The starting design is a 94-residue helical minibinder that lies against bacterial DNA-3-methyladenine glycosylase II with its first two helices.

Target sequence: MKDKILKFEKKEFHSICNQLFQKDRGLHSIFIKHGYPPFWSRKPNFETLVHIILEQQVSLASAKAALAKLKNKIGSVTAPKILLLSDIELRECYFSRQKTSYVRDLAKFVLSKRLLTIA

Starting design: GDLAPLERIADLLLEDLESSDFASPELARRRVRDFRDLFRYLASIGEFERIERVLRRIRRVLRSVRNPRIRRIVQRFLDREAKQLDIEIAAERQ

The predicted pose of the binder on its target:
């Protein structure tokens, strides 16, 4: 189920939108005024913000490796899981001291906004 | 609440945009995707004014970017995001 949803192509998304617009005059009016809603191939979530922090001052390949190391250690990257990791555990994932501080601050912020189920 | 962590991410991205070490078109394309991801998160929590302020800061930084390929990448991003923001603000006000 999840994999099928993630494999939606933009063309299929527009086709689904067209079917909805035909069934609902309110949505049709919005479509005429604004066009198609944005098609997102990538959901905004806590992990994507962590990835941005990891990209700083290093190559894109190094940042990708750091994120992969983190995911190998904890699975899904969520704010609660991040806050449970020690300095040593984060350093093992190639986090600098500054990146560790930034990611912890971000995690605390996300929890305060009650986005605890970010996958 | 306090948006300092999100402002820090924006500042980090803006510093990379200004840097001569940021100077490849591939890296520029990655960074505009990073800004877009930040904007989608900000939009999800209703911070549309914050998106607008970051867009203005990007426009200021763009004035000092000399590489024409990077300028084109960033300008197309700005045009797209400004239109998206107008749509999202209009939808929220309805």
């Amino acid at each position: 189920m999840k994999d099928k949803i993630l494999k939606f192509e933009k063309k299929e998304f527009h086709s689904i939108c067209n079917q909805l617009f035909q069934k609902d005059r309110g949505l049709h009016s919005i479509f005429i005024k604004h066009g198609y809603p944005p098609f997102w191939s990538r959901k905004p979530n806590f992990e994507t913000l962590v990835h941005i922090i990891l990209e700083q001052q290093v190559s894109l390949a190094s940042a990708k490796a750091a994120l992969a190391k983190l995911k190998n250690k904890i699975g899904s990257v969520t704010a609660p899981k991040i806050l449970l990791l020690s300095d040593i555990e984060l350093r093992e994932c190639y986090f600098s001291r500054q990146k560790t501080s930034y990611v912890r601050d971000l995690a605390k912020f996300v929890l305060s906004k009650r986005l605890l189920t970010i996958a | 609440g306090d948006l300092a962590p999100l402002e820090r991410i924006a500042d980090l991205l803006l510093e990379d945009l200004e840097s001569s070490d940021f100077a490849s078109p591939e890296l520029a394309r990655r960074r505009v995707r990073d800004f877009r991801d930040l904007f989608r998160y900000l939009a999800s929590i209703g911070e549309f004014e914050r998106i607008e302020r970051v867009l203005r800061r990007i426009r200021r930084v763009l004035r000092s970017v000399r590489n024409p390929r990077i300028r084109r990448i960033v300008q197309r991003f700005l045009d797209r995001e400004a239109k998206q923001l107008d749509i999202e603000i209009a939808a929220e006000r309805q």

On the binder's first helix and the loop before it, Leu3, Pro5 and Leu6 gather around target Phe109, while Ile9 reaches a hydrophobic patch made of target Leu49, Ile52, Ile53 and Leu106. Binder Arg8 pairs with target Asp105, and Leu12 and Leu13 extend the helix's contact face. The second helix is more polar: its Arg30, Arg31 and Asp34 surround target Glu55, and its Asp37, Arg40 and Tyr41 continue the interface. All structures and binding changes described here are computational predictions, not observations.

The Asp37 to Asn variant is compared with the starting design, and its predicted binding is equivalent. This second-helix position gives up a salt bridge to target Arg42 and rests against target Thr48 instead, which suggests that the charge pair is dispensable. The mutation is not kept.

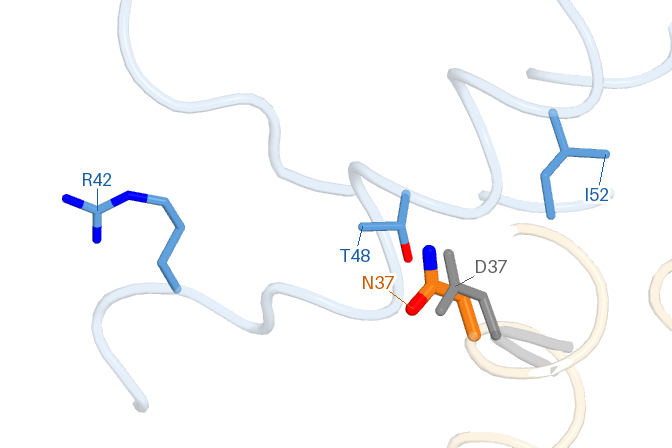
Binder Asp37 to Asn, with the old side chain in gray, the new one in orange, and target Arg42, Thr48 and Ile52 in blue. Only one of the repeated predictions is pictured each time, with dashes for its possible hydrogen bonds; the discussion ignores those that don't recur across predictions.

Against the starting design, Leu6 to Phe is predicted to make a poorer binder. Leucine touches target Phe109, and the ring reaches target Leu49 and Leu106 as well, but binder Pro5 loses its own contact with Phe109. The larger side chain may crowd a cluster that already fits closely.

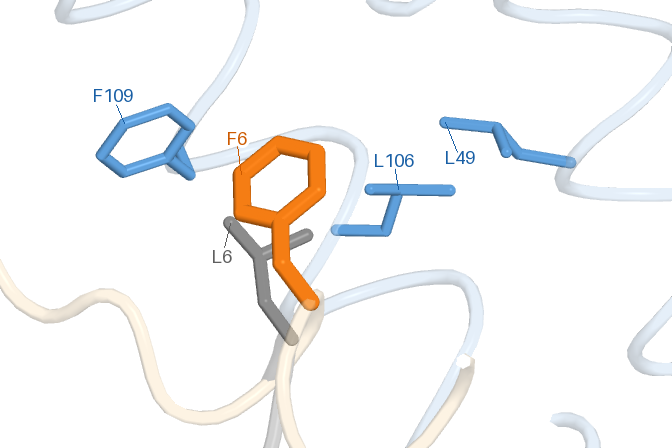
Binder Leu6 to Phe, with target Leu49, Leu106 and Phe109.

With Gly1 to Gln, the modelled interaction is undisturbed. Glycine at the binder's tip has no lasting contact, and glutamine only grazes target Lys113 and Leu116, probably too loosely to matter.

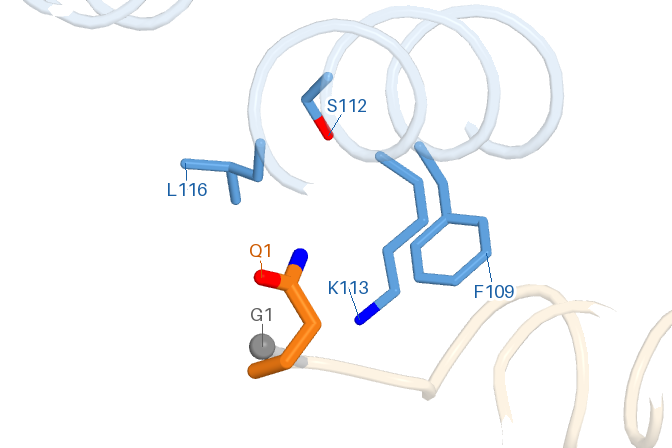
Binder Gly1 to Gln, near target Phe109, Ser112, Lys113 and Leu116.

For the Asp34 to Trp variant, predicted affinity declines sharply. Aspartate on the second helix lies against target Ile52, close to the like charge of target Glu55. Tryptophan removes that repulsion, yet the binder can no longer be placed reliably. The indole may be too bulky for the site, though there is no dependable structure to confirm it.

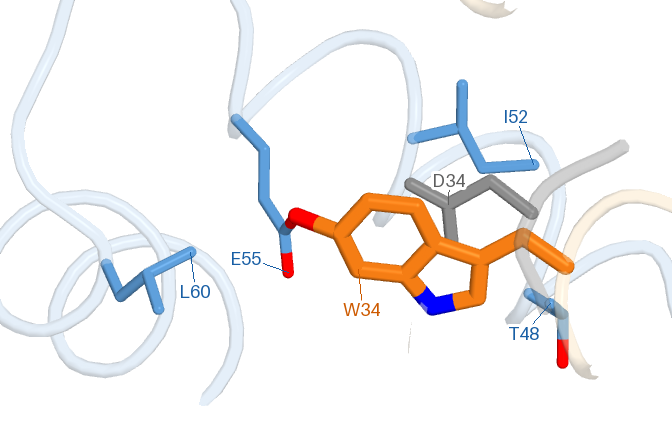
Binder Asp34 to Trp, with target Thr48, Ile52, Glu55 and Leu60.

The Ile45 to Thr variant is predicted to lose affinity. Isoleucine on the second helix only brushes target Phe109, whereas threonine settles against target Lys113, and binder Tyr41 gains a contact with target Pro44. These contacts do not explain the loss; a smaller, more polar residue may support the helix less well.

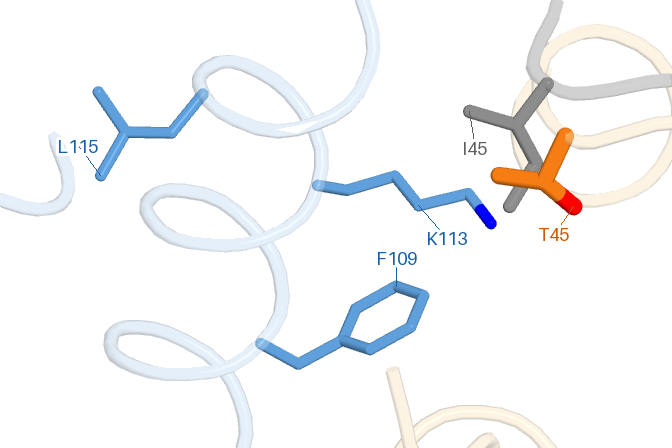
Binder Ile45 to Thr, with target Phe109, Lys113 and Leu115.

For Leu12 to Tyr, the computed verdict on binding is neutral. Leucine on the first helix touches target Gln56 and Tyr102; tyrosine keeps Gln56 and trades Tyr102 for Ile52. The binder shifts, bringing its Tyr41 against target Val110. One set of contacts seems to replace another of similar worth, and leucine stays.

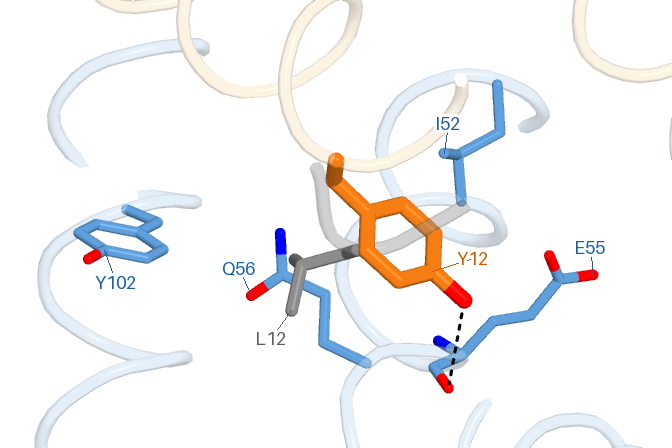
Binder Leu12 to Tyr, with target Ile52, Glu55, Gln56 and Tyr102.

The Leu6 to Ala variant is set against the starting design, and its predicted binding is far worse. Where leucine meets target Phe109, alanine offers only a methyl group, and no trustworthy bound arrangement emerges. Since phenylalanine also does worse, the position appears to need a hydrophobic side chain of about leucine's size and shape.

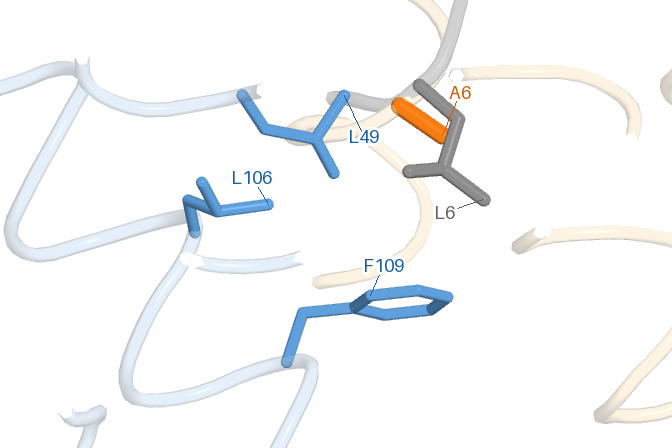
Binder Leu6 to Ala, with target Leu49, Leu106 and Phe109.

Relative to the starting design, Ile9 to Ala is predicted to leave a much poorer binder. Isoleucine nestles among target Leu49, Ile52, Ile53 and Leu106, and with alanine the binder's placement becomes uncertain. Shortening the side chain probably leaves this greasy patch unfilled and deprives the first helix of an anchor.

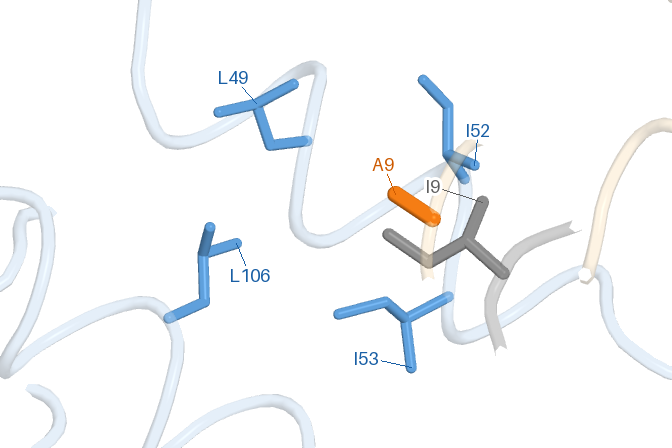
Binder Ile9 to Ala, with target Leu49, Ile52, Ile53 and Leu106.

With Arg8 to Asn, the predicted interaction is undermined. Arginine lies along target Tyr102 and forms a salt bridge with target Asp105, while the short, neutral asparagine hardly reaches Tyr102. Binder Arg30 also comes away from target Leu60. Lost reach and lost charge could both contribute, and this variant does not separate them.

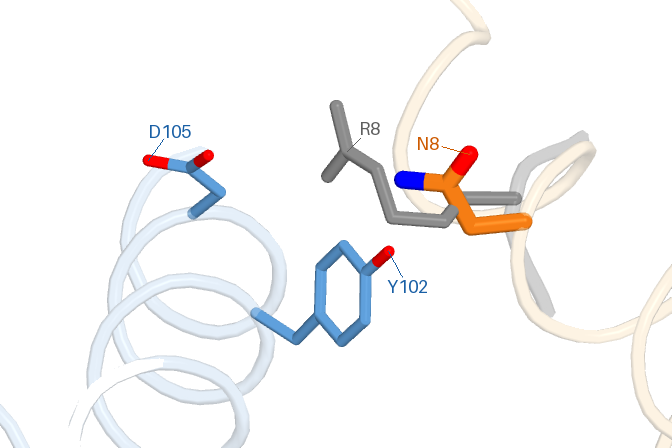
Binder Arg8 to Asn, with target Tyr102 and Asp105.

For the Arg36 to Phe variant, computed affinity improves. Neither residue at this second-helix position keeps a steady contact with the target, and the only change elsewhere is that binder Ile9 leaves target Ile52, so the contacts do not account for the gain. Phenylalanine may act indirectly, through the binder's own packing. The mutation is carried forward in the best design so far.

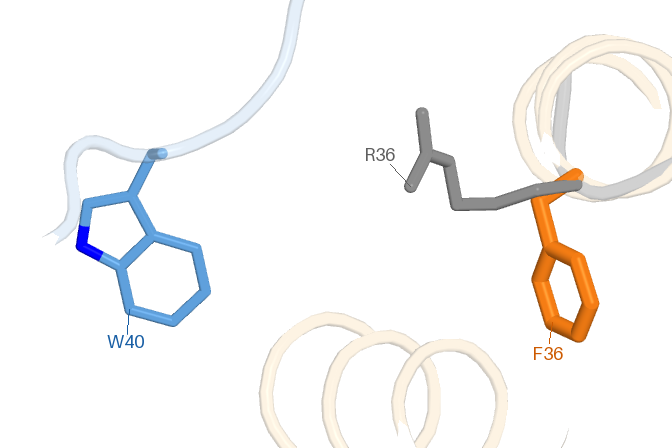
Binder Arg36 to Phe, with target Trp40.

The Arg76 to Asp variant is expected to keep the affinity of the Phe36 design. This fourth-helix position engages the target neither before nor after, which is probably why reversing its charge matters little. Arginine stays.

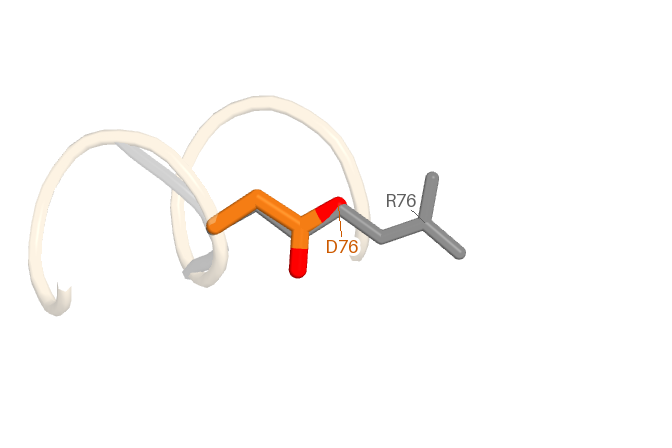
Binder Arg76 to Asp, with the old binder laid onto the new pose and no target residue near enough to draw.

For Leu38 to Trp, the predicted verdict is strongly unfavorable. Both side chains only skim target Leu49 from the second helix, and binder Leu27 gains a contact with target Leu60, so the interface offers no clear cause. One possibility is that the large ring disturbs how the binder's helices fit together.

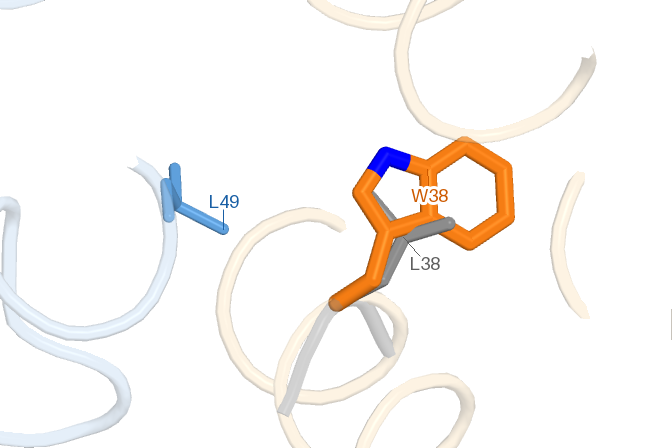
Binder Leu38 to Trp beside target Leu49, with the old binder laid onto the new pose.

The Leu12 to Pro variant is compared with the best design so far, and its modelled binding is worse. Proline keeps target Gln56 but loses Tyr102, and the binder moves. Its Arg8 gains a backbone hydrogen bond to target Gln56, its Ile9 regains target Ile52 and its Glu92 meets target Trp40, while its Pro5 leaves target Leu106. Tyrosine at position 12 also gives up Tyr102, without penalty, so proline's tendency to disrupt a helix is the likelier cause.

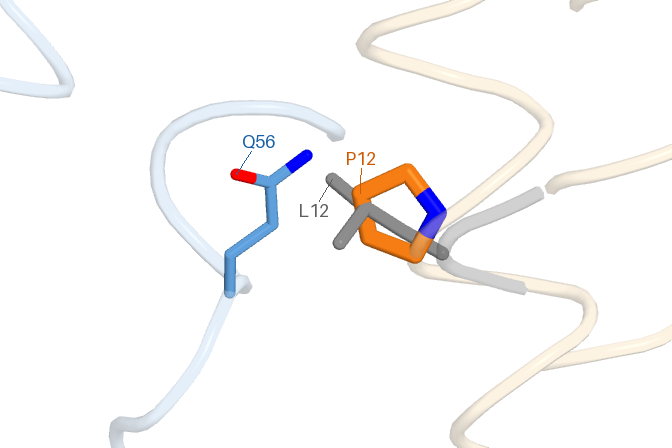
Binder Leu12 to Pro beside target Gln56, with the old binder laid onto the new pose.

Against the best design so far, Arg30 to Tyr is predicted to leave binding about the same. Arginine forms a salt bridge with target Glu55 and leans on target Leu60. Tyrosine lies against both and hydrogen-bonds to Glu55, apparently a fair substitute for the charge pair. It is not adopted.

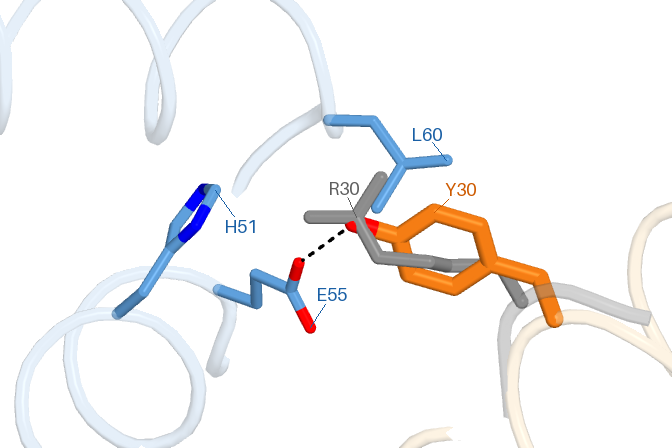
Binder Arg30 to Tyr, with target His51, Glu55 and Leu60.

With Phe22 to Pro, the computed interaction is essentially undisturbed. Neither residue holds a contact with the target, and a loop position like this one generally accepts proline more readily than a helix does. Binder Ile45 slips off target Phe109 at no evident cost. Phenylalanine is retained.

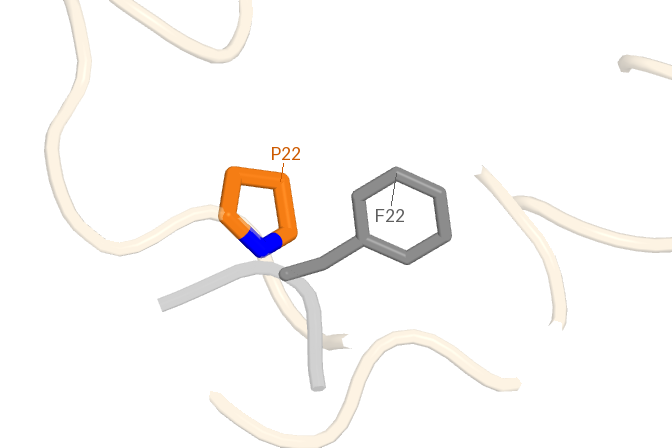
Binder Phe22 to Pro, with no target residue near enough to draw.

For the Arg30 to Trp variant, predicted affinity holds steady. Tryptophan replaces the salt bridge to target Glu55 with a hydrogen bond and still covers target Leu60. Arginine, tyrosine and tryptophan all combine a hydrogen-bond donor with a sizeable nonpolar surface, which may be why they are interchangeable here. Arginine remains.

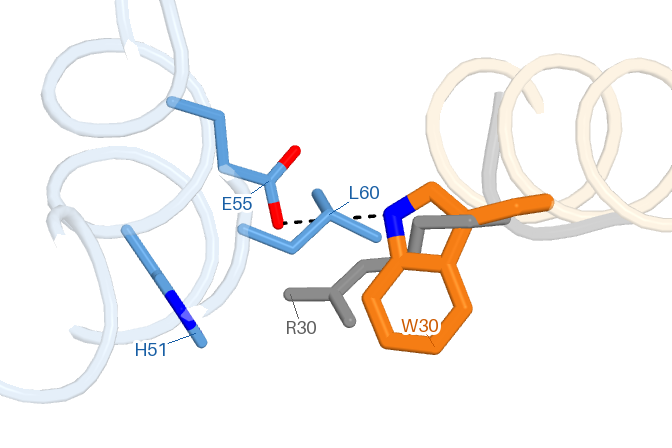
Binder Arg30 to Trp, with target His51, Glu55 and Leu60.

The Tyr41 to Ile variant is predicted to gain affinity. Tyrosine spans target Leu49 and Phe109, whereas isoleucine keeps Leu49 and turns to Pro44 in a target loop. The binder shifts, so that its Asp37 also meets Pro44 and its Ile45 leaves Phe109. The compact aliphatic side chain plausibly lets the second helix sit more snugly against that loop. Ile41 joins Phe36 in the best design so far.

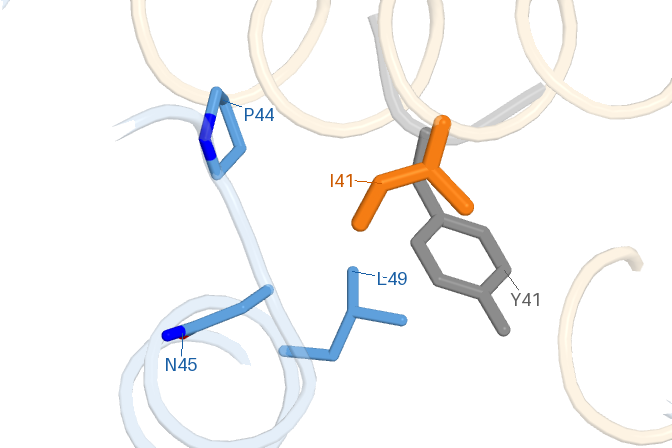
Binder Tyr41 to Ile among target Pro44, Asn45 and Leu49, with the old binder laid onto the new pose.

For Asp34 to Asn, made on this new design, the predicted verdict is neutral. Asparagine keeps the contact with target Ile52 and turns the like-charge approach to target Glu55 into a hydrogen bond, with a shift in the binder's position. The chemistry looks kinder, but the repulsion may be mild, or the shift may offset its relief. The mutation is not kept.

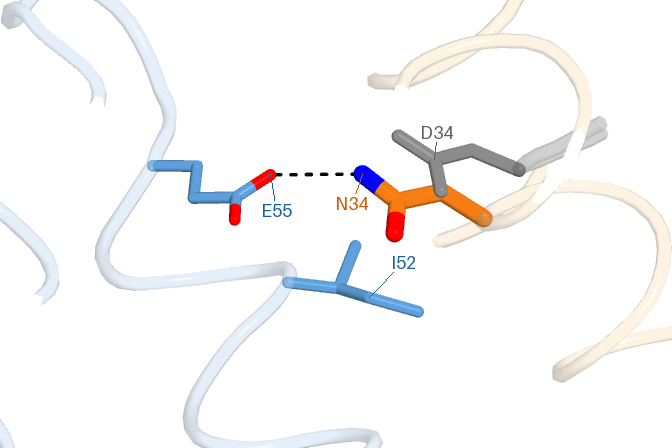
Binder Asp34 to Asn, with target Ile52 and Glu55.

The Asp34 to Glu variant is weighed against the best design so far, and its computed binding is equivalent. Like aspartate, glutamate rests on target Ile52 with its charge near target Glu55. Taken with asparagine and tryptophan, this suggests that the site is more sensitive to large bulk than to negative charge. Aspartate stays.

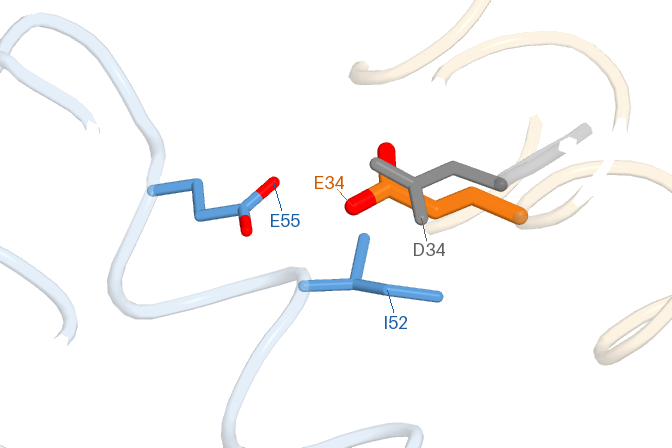
Binder Asp34 to Glu, with target Ile52 and Glu55.

The best design overall carries Arg36 to Phe and Tyr41 to Ile. It is predicted to bind far better than the start, and its interface is modelled with confidence. Its fourth helix now contributes too, with Gln84 against target Pro37, Ile87 against target Phe21, and Glu92 in a salt bridge with target Lys43.

Final design: GDLAPLERIADLLLEDLESSDFASPELARRRVRDFFDLFRILASIGEFERIERVLRRIRRVLRSVRNPRIRRIVQRFLDREAKQLDIEIAAERQ

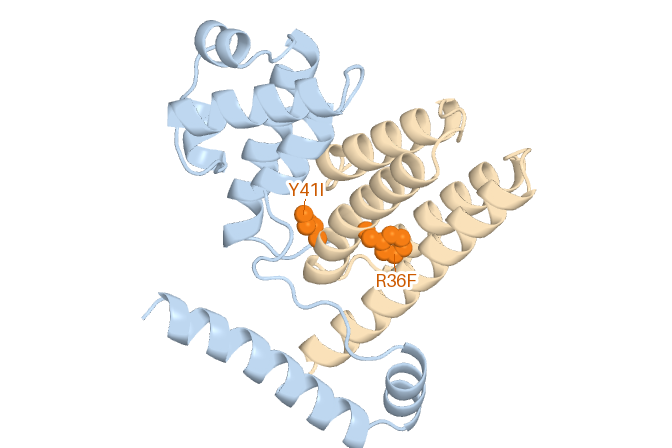
The whole final complex, with the target in pale blue, the binder in pale orange, and the side chains that differ from the start as orange spheres.

The predictions favor, above all, well-fitted aliphatic side chains on the target's hydrophobic surface around Leu49, Ile53, Leu106 and Phe109. Binder Leu6 and Ile9 appear to anchor this interface, and isoleucine is preferred to tyrosine at binder position 41, where it bridges target Pro44 and Leu49. At binder position 8, arginine is favored over asparagine, perhaps for its reach to target Tyr102, since the final design lacks the salt bridge to Asp105. Phenylalanine is favored at binder position 36 despite having no steady target contact.

The polar side is more forgiving. Near target Glu55, binder position 30 accepts a large hydrogen-bond donor that also covers target Leu60, and position 34 accepts a modest acid or amide; further along, position 37 does not seem to need its charge. The changes to avoid in the binder, according to the predictions, are alanine at 6 or 9, phenylalanine at 6, tryptophan at 34 or 38, proline in the helix at 12, and threonine at 45.